Researcher: The target is a thioredoxin family protein from Ignavibacteria, possibly a single domain of it, and the binder is a nanobody.

Target sequence: MYFNISSHQDYSKFISENKFAVVYFSSDDCNVCKVFRPKLAEFLEKNYPSFKLAYLNTEVLKEIAAQLNVFTIPTILFFIDGKEQIRKARFVNFLELHEELERIFNLV

Starting nanobody: QVQLVESGGGLVRTGGSLRLSCAASGSEIFIPNTKWYRQAPGLQREWIATIFLRGAIGYASSVEGRFTGSRENEETVYLYLNNLEPEDTAVYYCEVGLNLGLYSYWGQGTQVTVSS

A model of the two together, with the target as the first chain:
């Protein structure tokens, strides 16, 4: 399940209420973003269902995107306890993303 | 080779509690991120909790506040089911993904039945 972020209040609430949070920065006219969105959702559902996924339209919430230094789409930010841990932009390699997430959660 | 065995299910009344366990066996067993799922008759399998290797835990909203996970060691995790309702009646499974999720290992499940 994912949540649509439509305001600063939505953003702040989503990050503060979800220990494992993912925000997907996109826009309605980004065809690459539309193709990638279901792939990201499937990856998280299979491997990291504890992450809550939210969608943010950068053309609607330009100020939030700017504050977070999101200058390209698609961009994915991963948060744990409200702190950004992983940032992926443009093309995302799911094998590399999986390895990064595993390192955060399973470091020896 | 990994084998997972769930245990601790049973029949309880509404409001009751159970402790489920998921134990790994095999020669060199190490169960990292361990997920709990349940499947009620006629429904899709539902993710309910993930117990991470370092002790962080994520819960589905349907069970948050009532279910509590814990890790005993690298081979065993628990799921404490509190304030059980008839809607919690299901077979409960644990699952471990290895090799970056390429392989999924599941136990046979343990039945939880909550009577009204």
């Amino acid at each position: 399940m994912y949540f649509n972020i439509s305001s600063h209040q939505d953003y702040s609430k989503f990050i503060s209420e979800n220990k494992f949070a993912v925000v997907y920065f996109s826009s309605d006219d980004c065809n690459v973003c539309k193709v990638f969105r279901p792939k990201l959702a499937e990856f998280l559902e299979k491997n990291y269902p504890s992450f809550k996924l939210a969608y943010l339209n950068t053309e609607v919430l330009k100020e939030i995107a700017a504050q977070l230094n999101v200058f390209t789409i698609p961009t994915i930010l991963f948060f744990i306890d409200g702190k950004e841990q992983i940032r992926k932009a443009r093309f995302v390699n799911f094998l590399e993303l999986h390895e990064e997430l595993e390192r955060i959660f399973n470091l020896v | 080779q990994v084998q997972l065995v769930e245990s601790g299910g049973g029949l309880v009344r509404t409001g009751g509690s159970l402790r489920l366990s998921c134990a790994a066996s095999g020669s060199e067993i190490f169960i990292p991120n361990t997920k709990w799922y349940r499947q009620a008759p006629g429904l899709q399998r539902e993710w309910i909790a993930t117990i991470f290797l370092r002790g962080a835990i994520g819960y589905a909203s349907s069970v948050e506040g009532r279910f509590t996970g814990s890790r005993e060691n690298e081979e065993t995790v628990y799921l404490y089911l509190n304030n059980l309702e008839p809607e919690d009646t299901a077979v409960y499974y644990c699952e471990v993904g290895l090799n970056l999720g390429l392989y999924s290992y599941w136990g046979q499940g343990t039945q939880v039945t909550v009577s009204s």

Where is the site?

Modeller: It spans helices, loops and a strand of the target, including Phe20, Asn47 to Ser50, and much of the stretch from Leu95 onward. Numbering is sequential along each chain, with no antibody scheme. All the structures and binding effects here come from computation rather than measurement. Each step is compared with the baseline, the leading design at that point.

Researcher: Say whether the substitution Asn33Tyr, in the binder's CDR1, raises binding.

Modeller: It doesn't; predicted binding falls. Asn33 only brushes the target's Glu102, Phe105 and Asn106, and the tyrosine variant cannot be placed reliably. The ring may be too bulky for this arrangement.

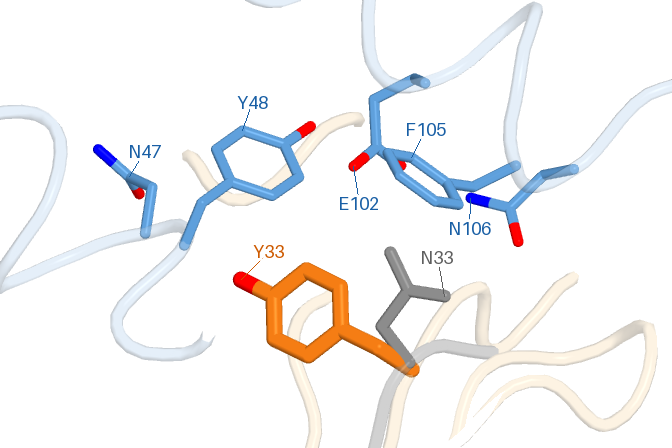
Asn33Tyr laid onto the earlier pose near target Glu102, Phe105 and Asn106, with the old side chain gray, the new one orange and target residues blue. Here and below, any dashes link polar atoms that lie close in one sampled model; the text goes by what most predictions agree on, which may be fewer bonds.

Researcher: Do Pro32Lys in CDR1, Gly58Ala in CDR2 and Leu102Tyr in CDR3 together reduce affinity?

Modeller: No, they raise predicted affinity, and this becomes the baseline. Gly58 skims the target's Phe20 and Ser50, whereas alanine's methyl rests against Phe20. Lys32 gives up proline's faint touch on target Asn106, and neither residue at binder position 102 holds a contact. The binder's Phe52 and Leu100 lose target Ser50 and Leu95, respectively. The methyl may help, but no substitution can be credited alone.

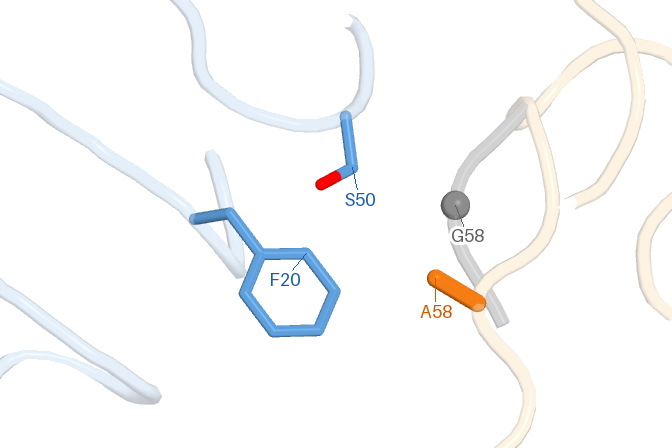
Gly58Ala beside target Phe20 and Ser50.

Researcher: Should Asn33Arg be considered a downgrade from the baseline?

Modeller: Yes, a large predicted downgrade. Asn33 lightly touches the target's Glu102, so a positive charge might seem suitable, yet no dependable pose emerges. Arginine may be too long for the space.

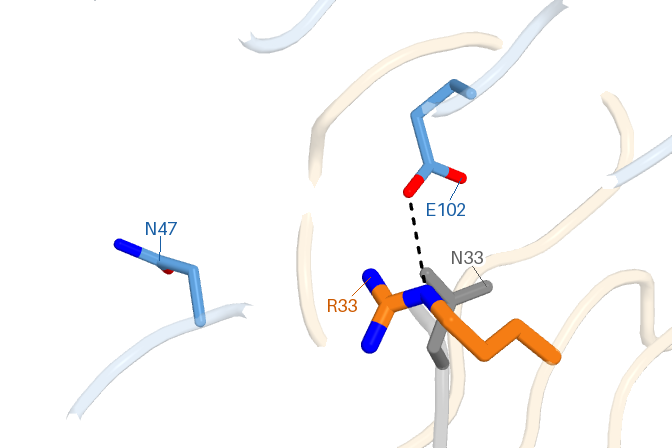
Asn33Arg near target Asn47 and Glu102.

Researcher: What happens to binding when CDR3 carries Leu100Asn?

Modeller: It probably stays level, and the baseline keeps leucine. In this design Leu100 only grazes the target's His98, and asparagine makes no lasting contact, so there appears to be little to lose.

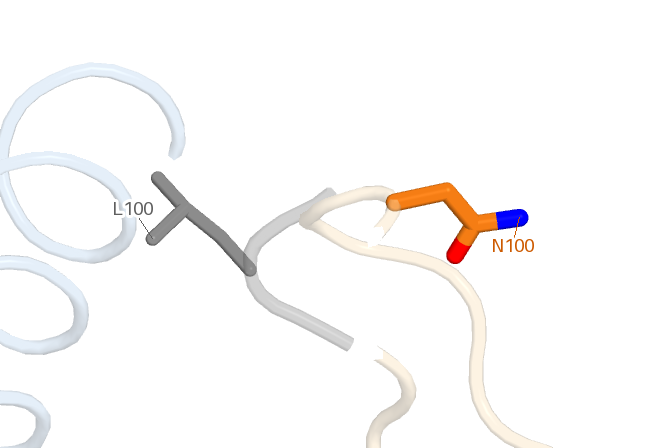
Leu100Asn, with the old binder laid onto the new pose and no target residue close enough to draw.

Researcher: How do Phe52Val and Arg54His in CDR2, with Leu100Gln, look for binding?

Modeller: Poor; predicted binding deteriorates sharply, with no trustworthy pose. In the baseline, Phe52 lies against the target's Phe105, while Arg54 and Leu100 just reach target Asn106 and His98. Losing the contact between aromatic rings is a plausible cause, though the substitutions aren't separated.

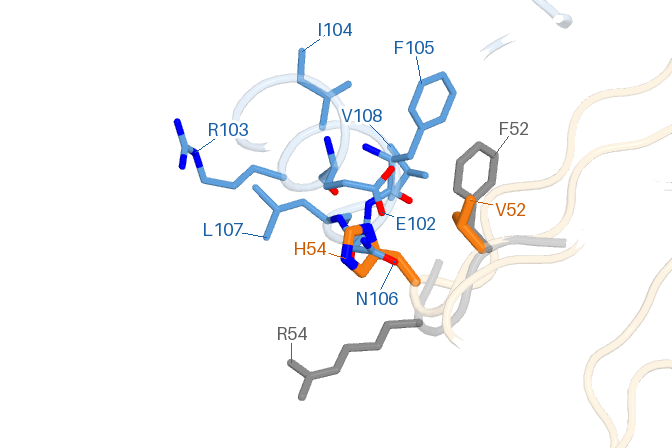
Arg54His and Phe52Val laid onto the earlier pose near target Phe105, Asn106 and Leu107.

Researcher: Say whether Gly55Thr, in CDR2, raises binding.

Modeller: It doesn't; it lowers predicted binding and leaves the pose uncertain. Gly55 sits just within reach of the target's Val108. A branched side chain could crowd that spot or resist a backbone turn that glycine allows.

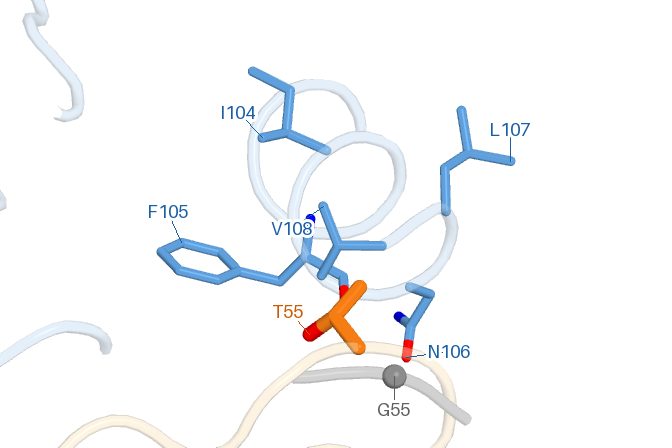
Gly55Thr laid onto the earlier pose near target Asn106, Leu107 and Val108.

Researcher: Do Asn33Arg, Lys35Asp and Phe52Ile together reduce affinity?

Modeller: Yes, predicted affinity drops greatly, and no convincing complex forms. Beforehand, the binder's Asn33 brushes target Glu102, its Lys35 lies against Pro49, and its Phe52 meets Phe105. Asn33Arg is already very costly alone, so this says little about the charge reversal or the lost ring.

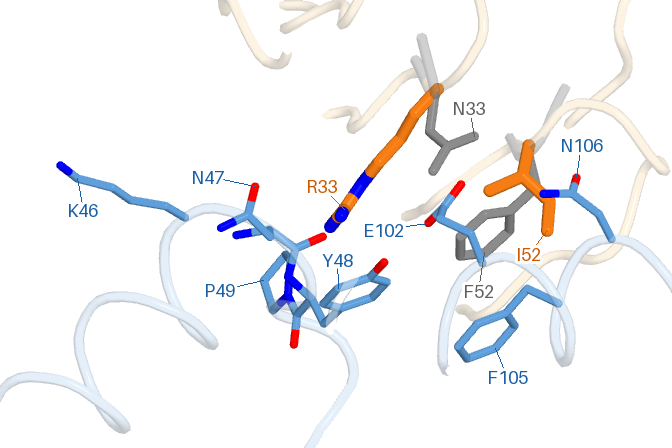
Phe52Ile and Asn33Arg laid onto the earlier pose near target Tyr48, Glu102 and Phe105.

Researcher: Is Ala58Asn a downgrade from the baseline?

Modeller: No, it is a predicted upgrade and is carried forward. Alanine reaches only the target's Phe20. Asparagine also meets Phe105 and Ser50, and hydrogen bonds to that serine, so its extra length and polar tip seem to suit this mixed patch. Nearby, the binder's Phe52 gains contact with target Tyr48, and its Ala56 with Phe105.

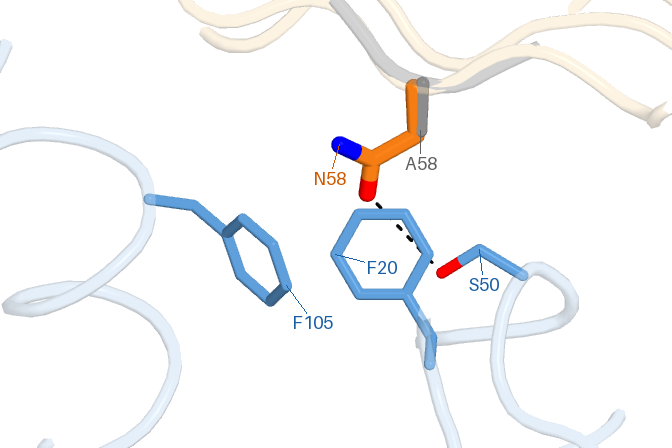
Ala58Asn among target Phe20, Ser50 and Phe105.

Researcher: What happens with Asn33Tyr, Ala56Thr in CDR2, and Leu100Asp?

Modeller: Binding probably deteriorates severely, and the variant has no reliable placement. In the new baseline, Asn33 hydrogen bonds to the target's Glu102, and Ala56 touches target Phe105. Leu100 now nestles against target Phe94 and His98, with its backbone hydrogen bonded to target Asn47. Any of these could be disturbed.

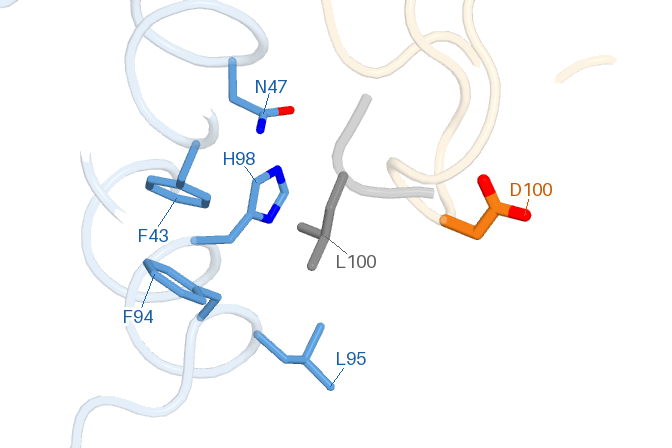
Leu100Asp laid onto the earlier pose near target Asn47, Phe94 and His98.

Researcher: How does Leu100Gln look by itself?

Modeller: Poor; modelled binding falls steeply, without a settled pose. Glutamine's polar tip presumably replaces leucine badly against the target's Phe94 and His98. The tolerance of asparagine here belongs to an earlier baseline, where leucine is hardly engaged.

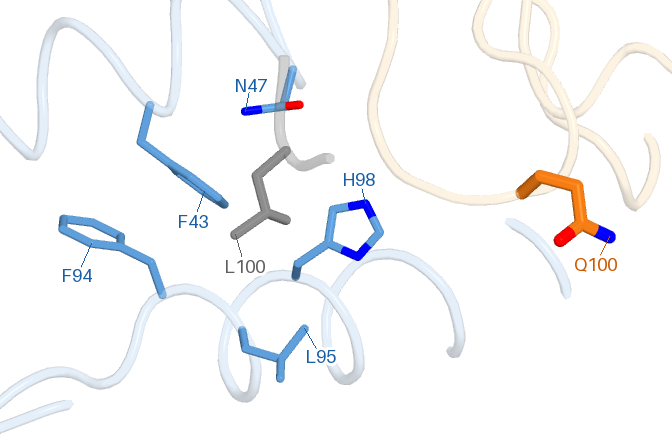
Leu100Gln laid onto the earlier pose near target Phe43, Phe94 and His98.

Researcher: Say whether Thr50Val, in the binder's CDR2, raises binding.

Modeller: It doesn't; predicted binding declines. Threonine's slight touch on the target's Pro49 disappears, although the backbone of binder Leu53 gains a hydrogen bond to target Asn106. Valine is about the same size, so the hydroxyl may matter, but the contacts don't explain the loss.

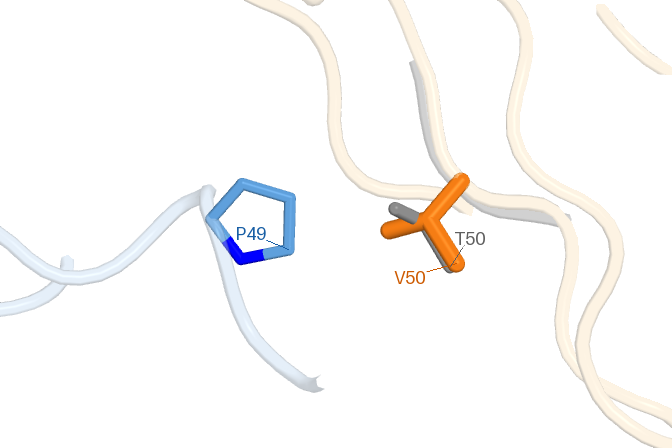
Thr50Val beside target Pro49.

Researcher: Does Phe52Leu reduce affinity?

Modeller: Yes, it greatly reduces predicted affinity. Phe52 sits against the target's Tyr48 and Phe105, and with leucine the binder finds no credible position. Hydrophobicity alone seems insufficient; those aromatic neighbours may need the broad, flat ring.

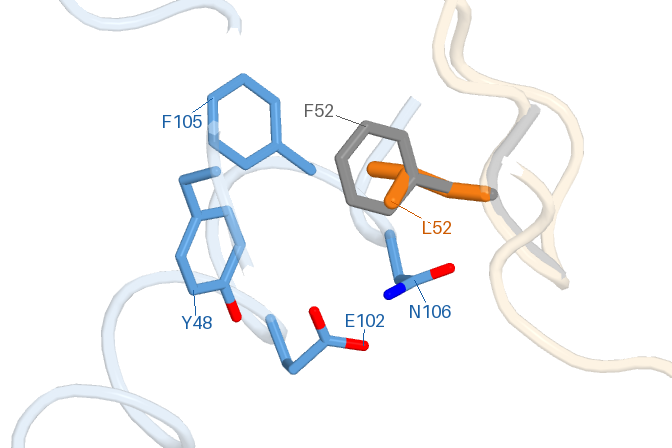
Phe52Leu laid onto the earlier pose near target Tyr48 and Phe105.

Researcher: Should the combination of Asn33Tyr, Ala56Thr and Asn58Ala count as a downgrade?

Modeller: Yes, a predicted downgrade, with a shifted pose. Tyr33 keeps the hydrogen bond to the target's Glu102 and leans on that residue and Phe105. Thr56 leaves target Phe105 for Lys19, Phe20 and Val108, hydrogen bonding to the valine's backbone. Ala58 keeps only target Phe20, losing Ser50 and Phe105.

Elsewhere, binder Lys32 gains a salt bridge to target Glu102. Binder Lys35 trades target Pro49 for a hydrogen bond to Asn47's backbone, and binder Phe52 trades target Tyr48 for Phe20. The backbone of binder Arg54 loses its bond to target Asn106. The new contacts apparently don't repay the lost ones.

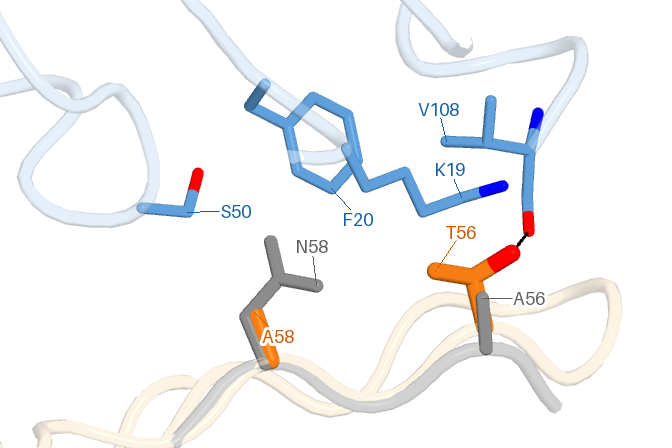
Ala56Thr and Asn58Ala, with the old binder laid onto the new pose, near target Lys19, Phe20, Ser50 and Val108.

Researcher: What happens to binding with Leu100Ile?

Modeller: It probably deteriorates a great deal, and the pose becomes doubtful. Isoleucine is similarly hydrophobic but branches closer to the backbone. That could spoil the fit against the target's Phe94 and His98, or the backbone hydrogen bond to its Asn47.

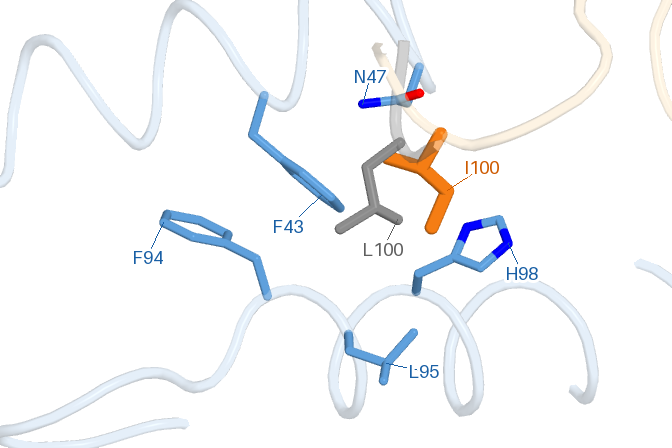
Leu100Ile near target Asn47, Phe94 and His98.

Researcher: How do Thr50Ser and Phe52Tyr look together with Gly101Gln in CDR3?

Modeller: Poor; predicted binding is far weaker, with no dependable pose. In the baseline, Thr50 grazes target Pro49, Phe52 meets target Tyr48 and Phe105, and Gly101 bonds through its backbone to target Asn47. An added hydroxyl on the ring or a side chain in place of glycine might crowd the interface, but neither is isolated.

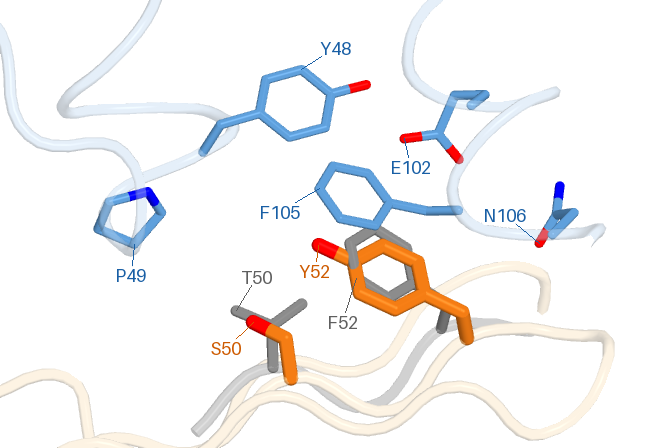
Phe52Tyr and Thr50Ser near target Tyr48, Pro49 and Phe105.

Researcher: Say whether Asn58His raises binding.

Modeller: It does in the predictions, and it becomes the baseline. Like asparagine, histidine contacts the target's Phe20, Ser50 and Phe105 and hydrogen bonds to the serine. Unchanged partners don't account for the gain, though a ring may fit the phenylalanines better while keeping a polar nitrogen.

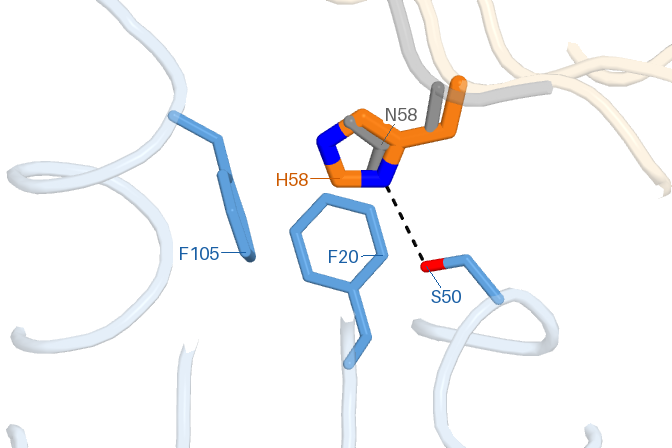
Asn58His among target Phe20, Ser50 and Phe105.

Researcher: On this baseline, does Asn33Tyr reduce affinity?

Modeller: Yes, by a wide predicted margin. Asn33 hydrogen bonds to the target's Glu102, while the tyrosine variant has no reliable pose. Tyrosine makes that bond in the shifted complex earlier, so the difficulty is more likely its bulk in this arrangement.

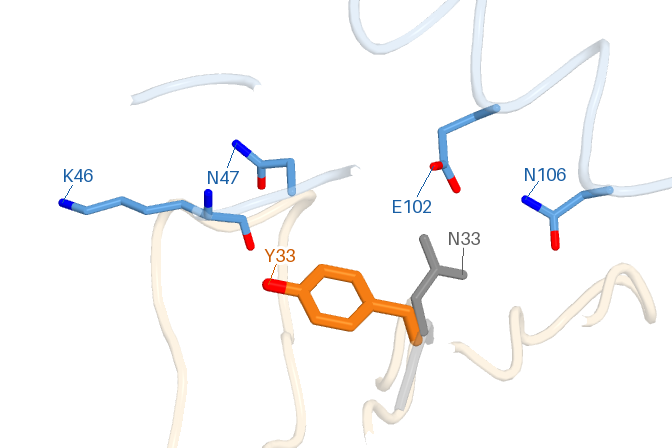
Asn33Tyr laid onto the earlier pose near target Asn47, Glu102 and Asn106.

Researcher: Is Thr50Glu with Phe52Pro and Arg54Lys a downgrade?

Modeller: Yes, a major predicted downgrade, with no convincing placement. In the baseline, Thr50 skims target Pro49, and Phe52 contacts target Tyr48, Phe105 and Asn106. Arg54 lies against that same Asn106 and bonds to it through the backbone. Proline removes the aromatic ring and constrains the loop, which could suffice, but the other substitutions may contribute.

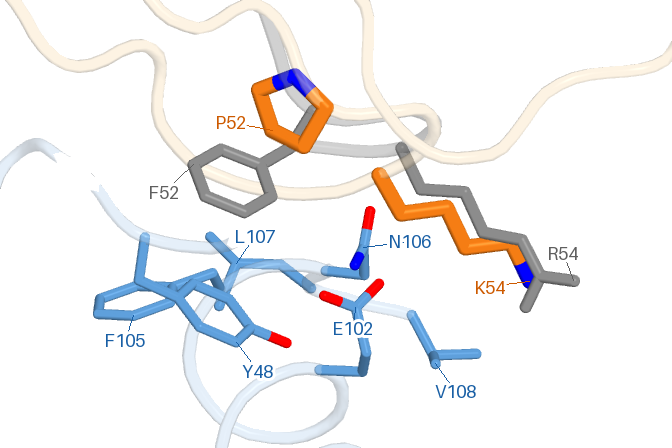
Phe52Pro and Arg54Lys laid onto the earlier pose near target Tyr48, Phe105 and Asn106.

Researcher: What happens when the binder carries Leu100Asp alone?

Modeller: Binding probably deteriorates sharply. Aspartate holds none of leucine's contacts with the target's Asn47, Phe94 and His98. Binder Gly101 also loses its backbone bond to Asn47, although binder Lys35 gains contact there. A short, charged side chain seems ill suited to this aromatic surface.

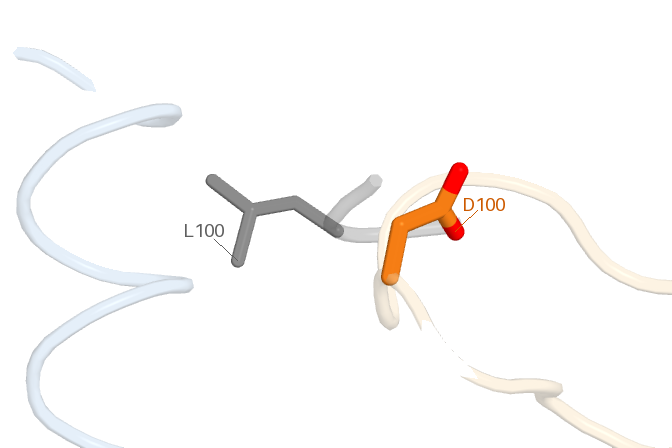
Leu100Asp, with the old binder laid onto the new pose and no target residue close enough to draw.

Researcher: Which design comes out best overall?

Modeller: The one carrying Pro32Lys, Gly58His and Leu102Tyr relative to the start. It is predicted to bind far better than the starting nanobody, with moderate confidence in the interface.

Its sequence is: QVQLVESGGGLVRTGGSLRLSCAASGSEIFIKNTKWYRQAPGLQREWIATIFLRGAIHYASSVEGRFTGSRENEETVYLYLNNLEPEDTAVYYCEVGLNLGYYSYWGQGTQVTVSS

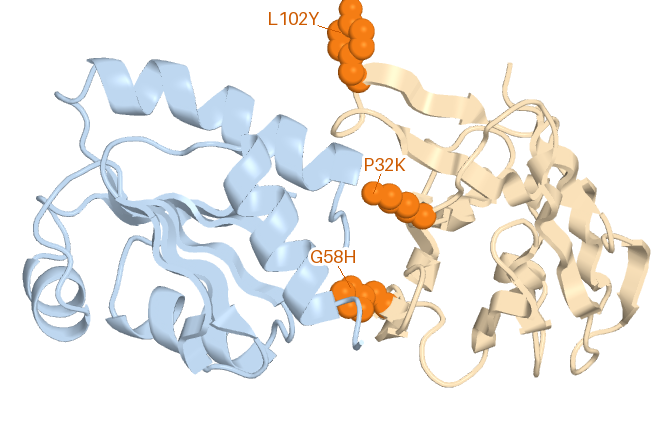
The whole final complex, with the target pale blue, the binder pale orange and side chains that differ from the start as orange spheres.

Researcher: What does this target want from a binder?

Modeller: The predictions favor a close fit to its aromatic residues, supported by hydrogen bonds. At binder position 58 they prefer a side chain that spans target Phe20 and Phe105 and bonds to Ser50: histidine, then asparagine, then alanine. They favor phenylalanine at binder 52, against target Tyr48 and Phe105, and leucine at binder 100, against target Phe94 and His98. Compact, polar asparagine suits binder 33, opposite target Glu102.

In the modelled complex, the backbones of binder Leu53 and Arg54 bond to target Asn106, and those of binder Leu100 and Gly101 to target Asn47. The binder's Lys35 and framework Trp47 cover target Pro49, with the lysine also bonding to the backbone of target Lys46. Trp47 is never varied, and Lys35 never alone.

Within the binder, the predictions advise against bulky residues at 33, losing the ring at 52, and replacing Thr50 with valine or Gly55 with threonine. Once Leu100 is seated, they disfavor polar or charged replacements, and even isoleucine.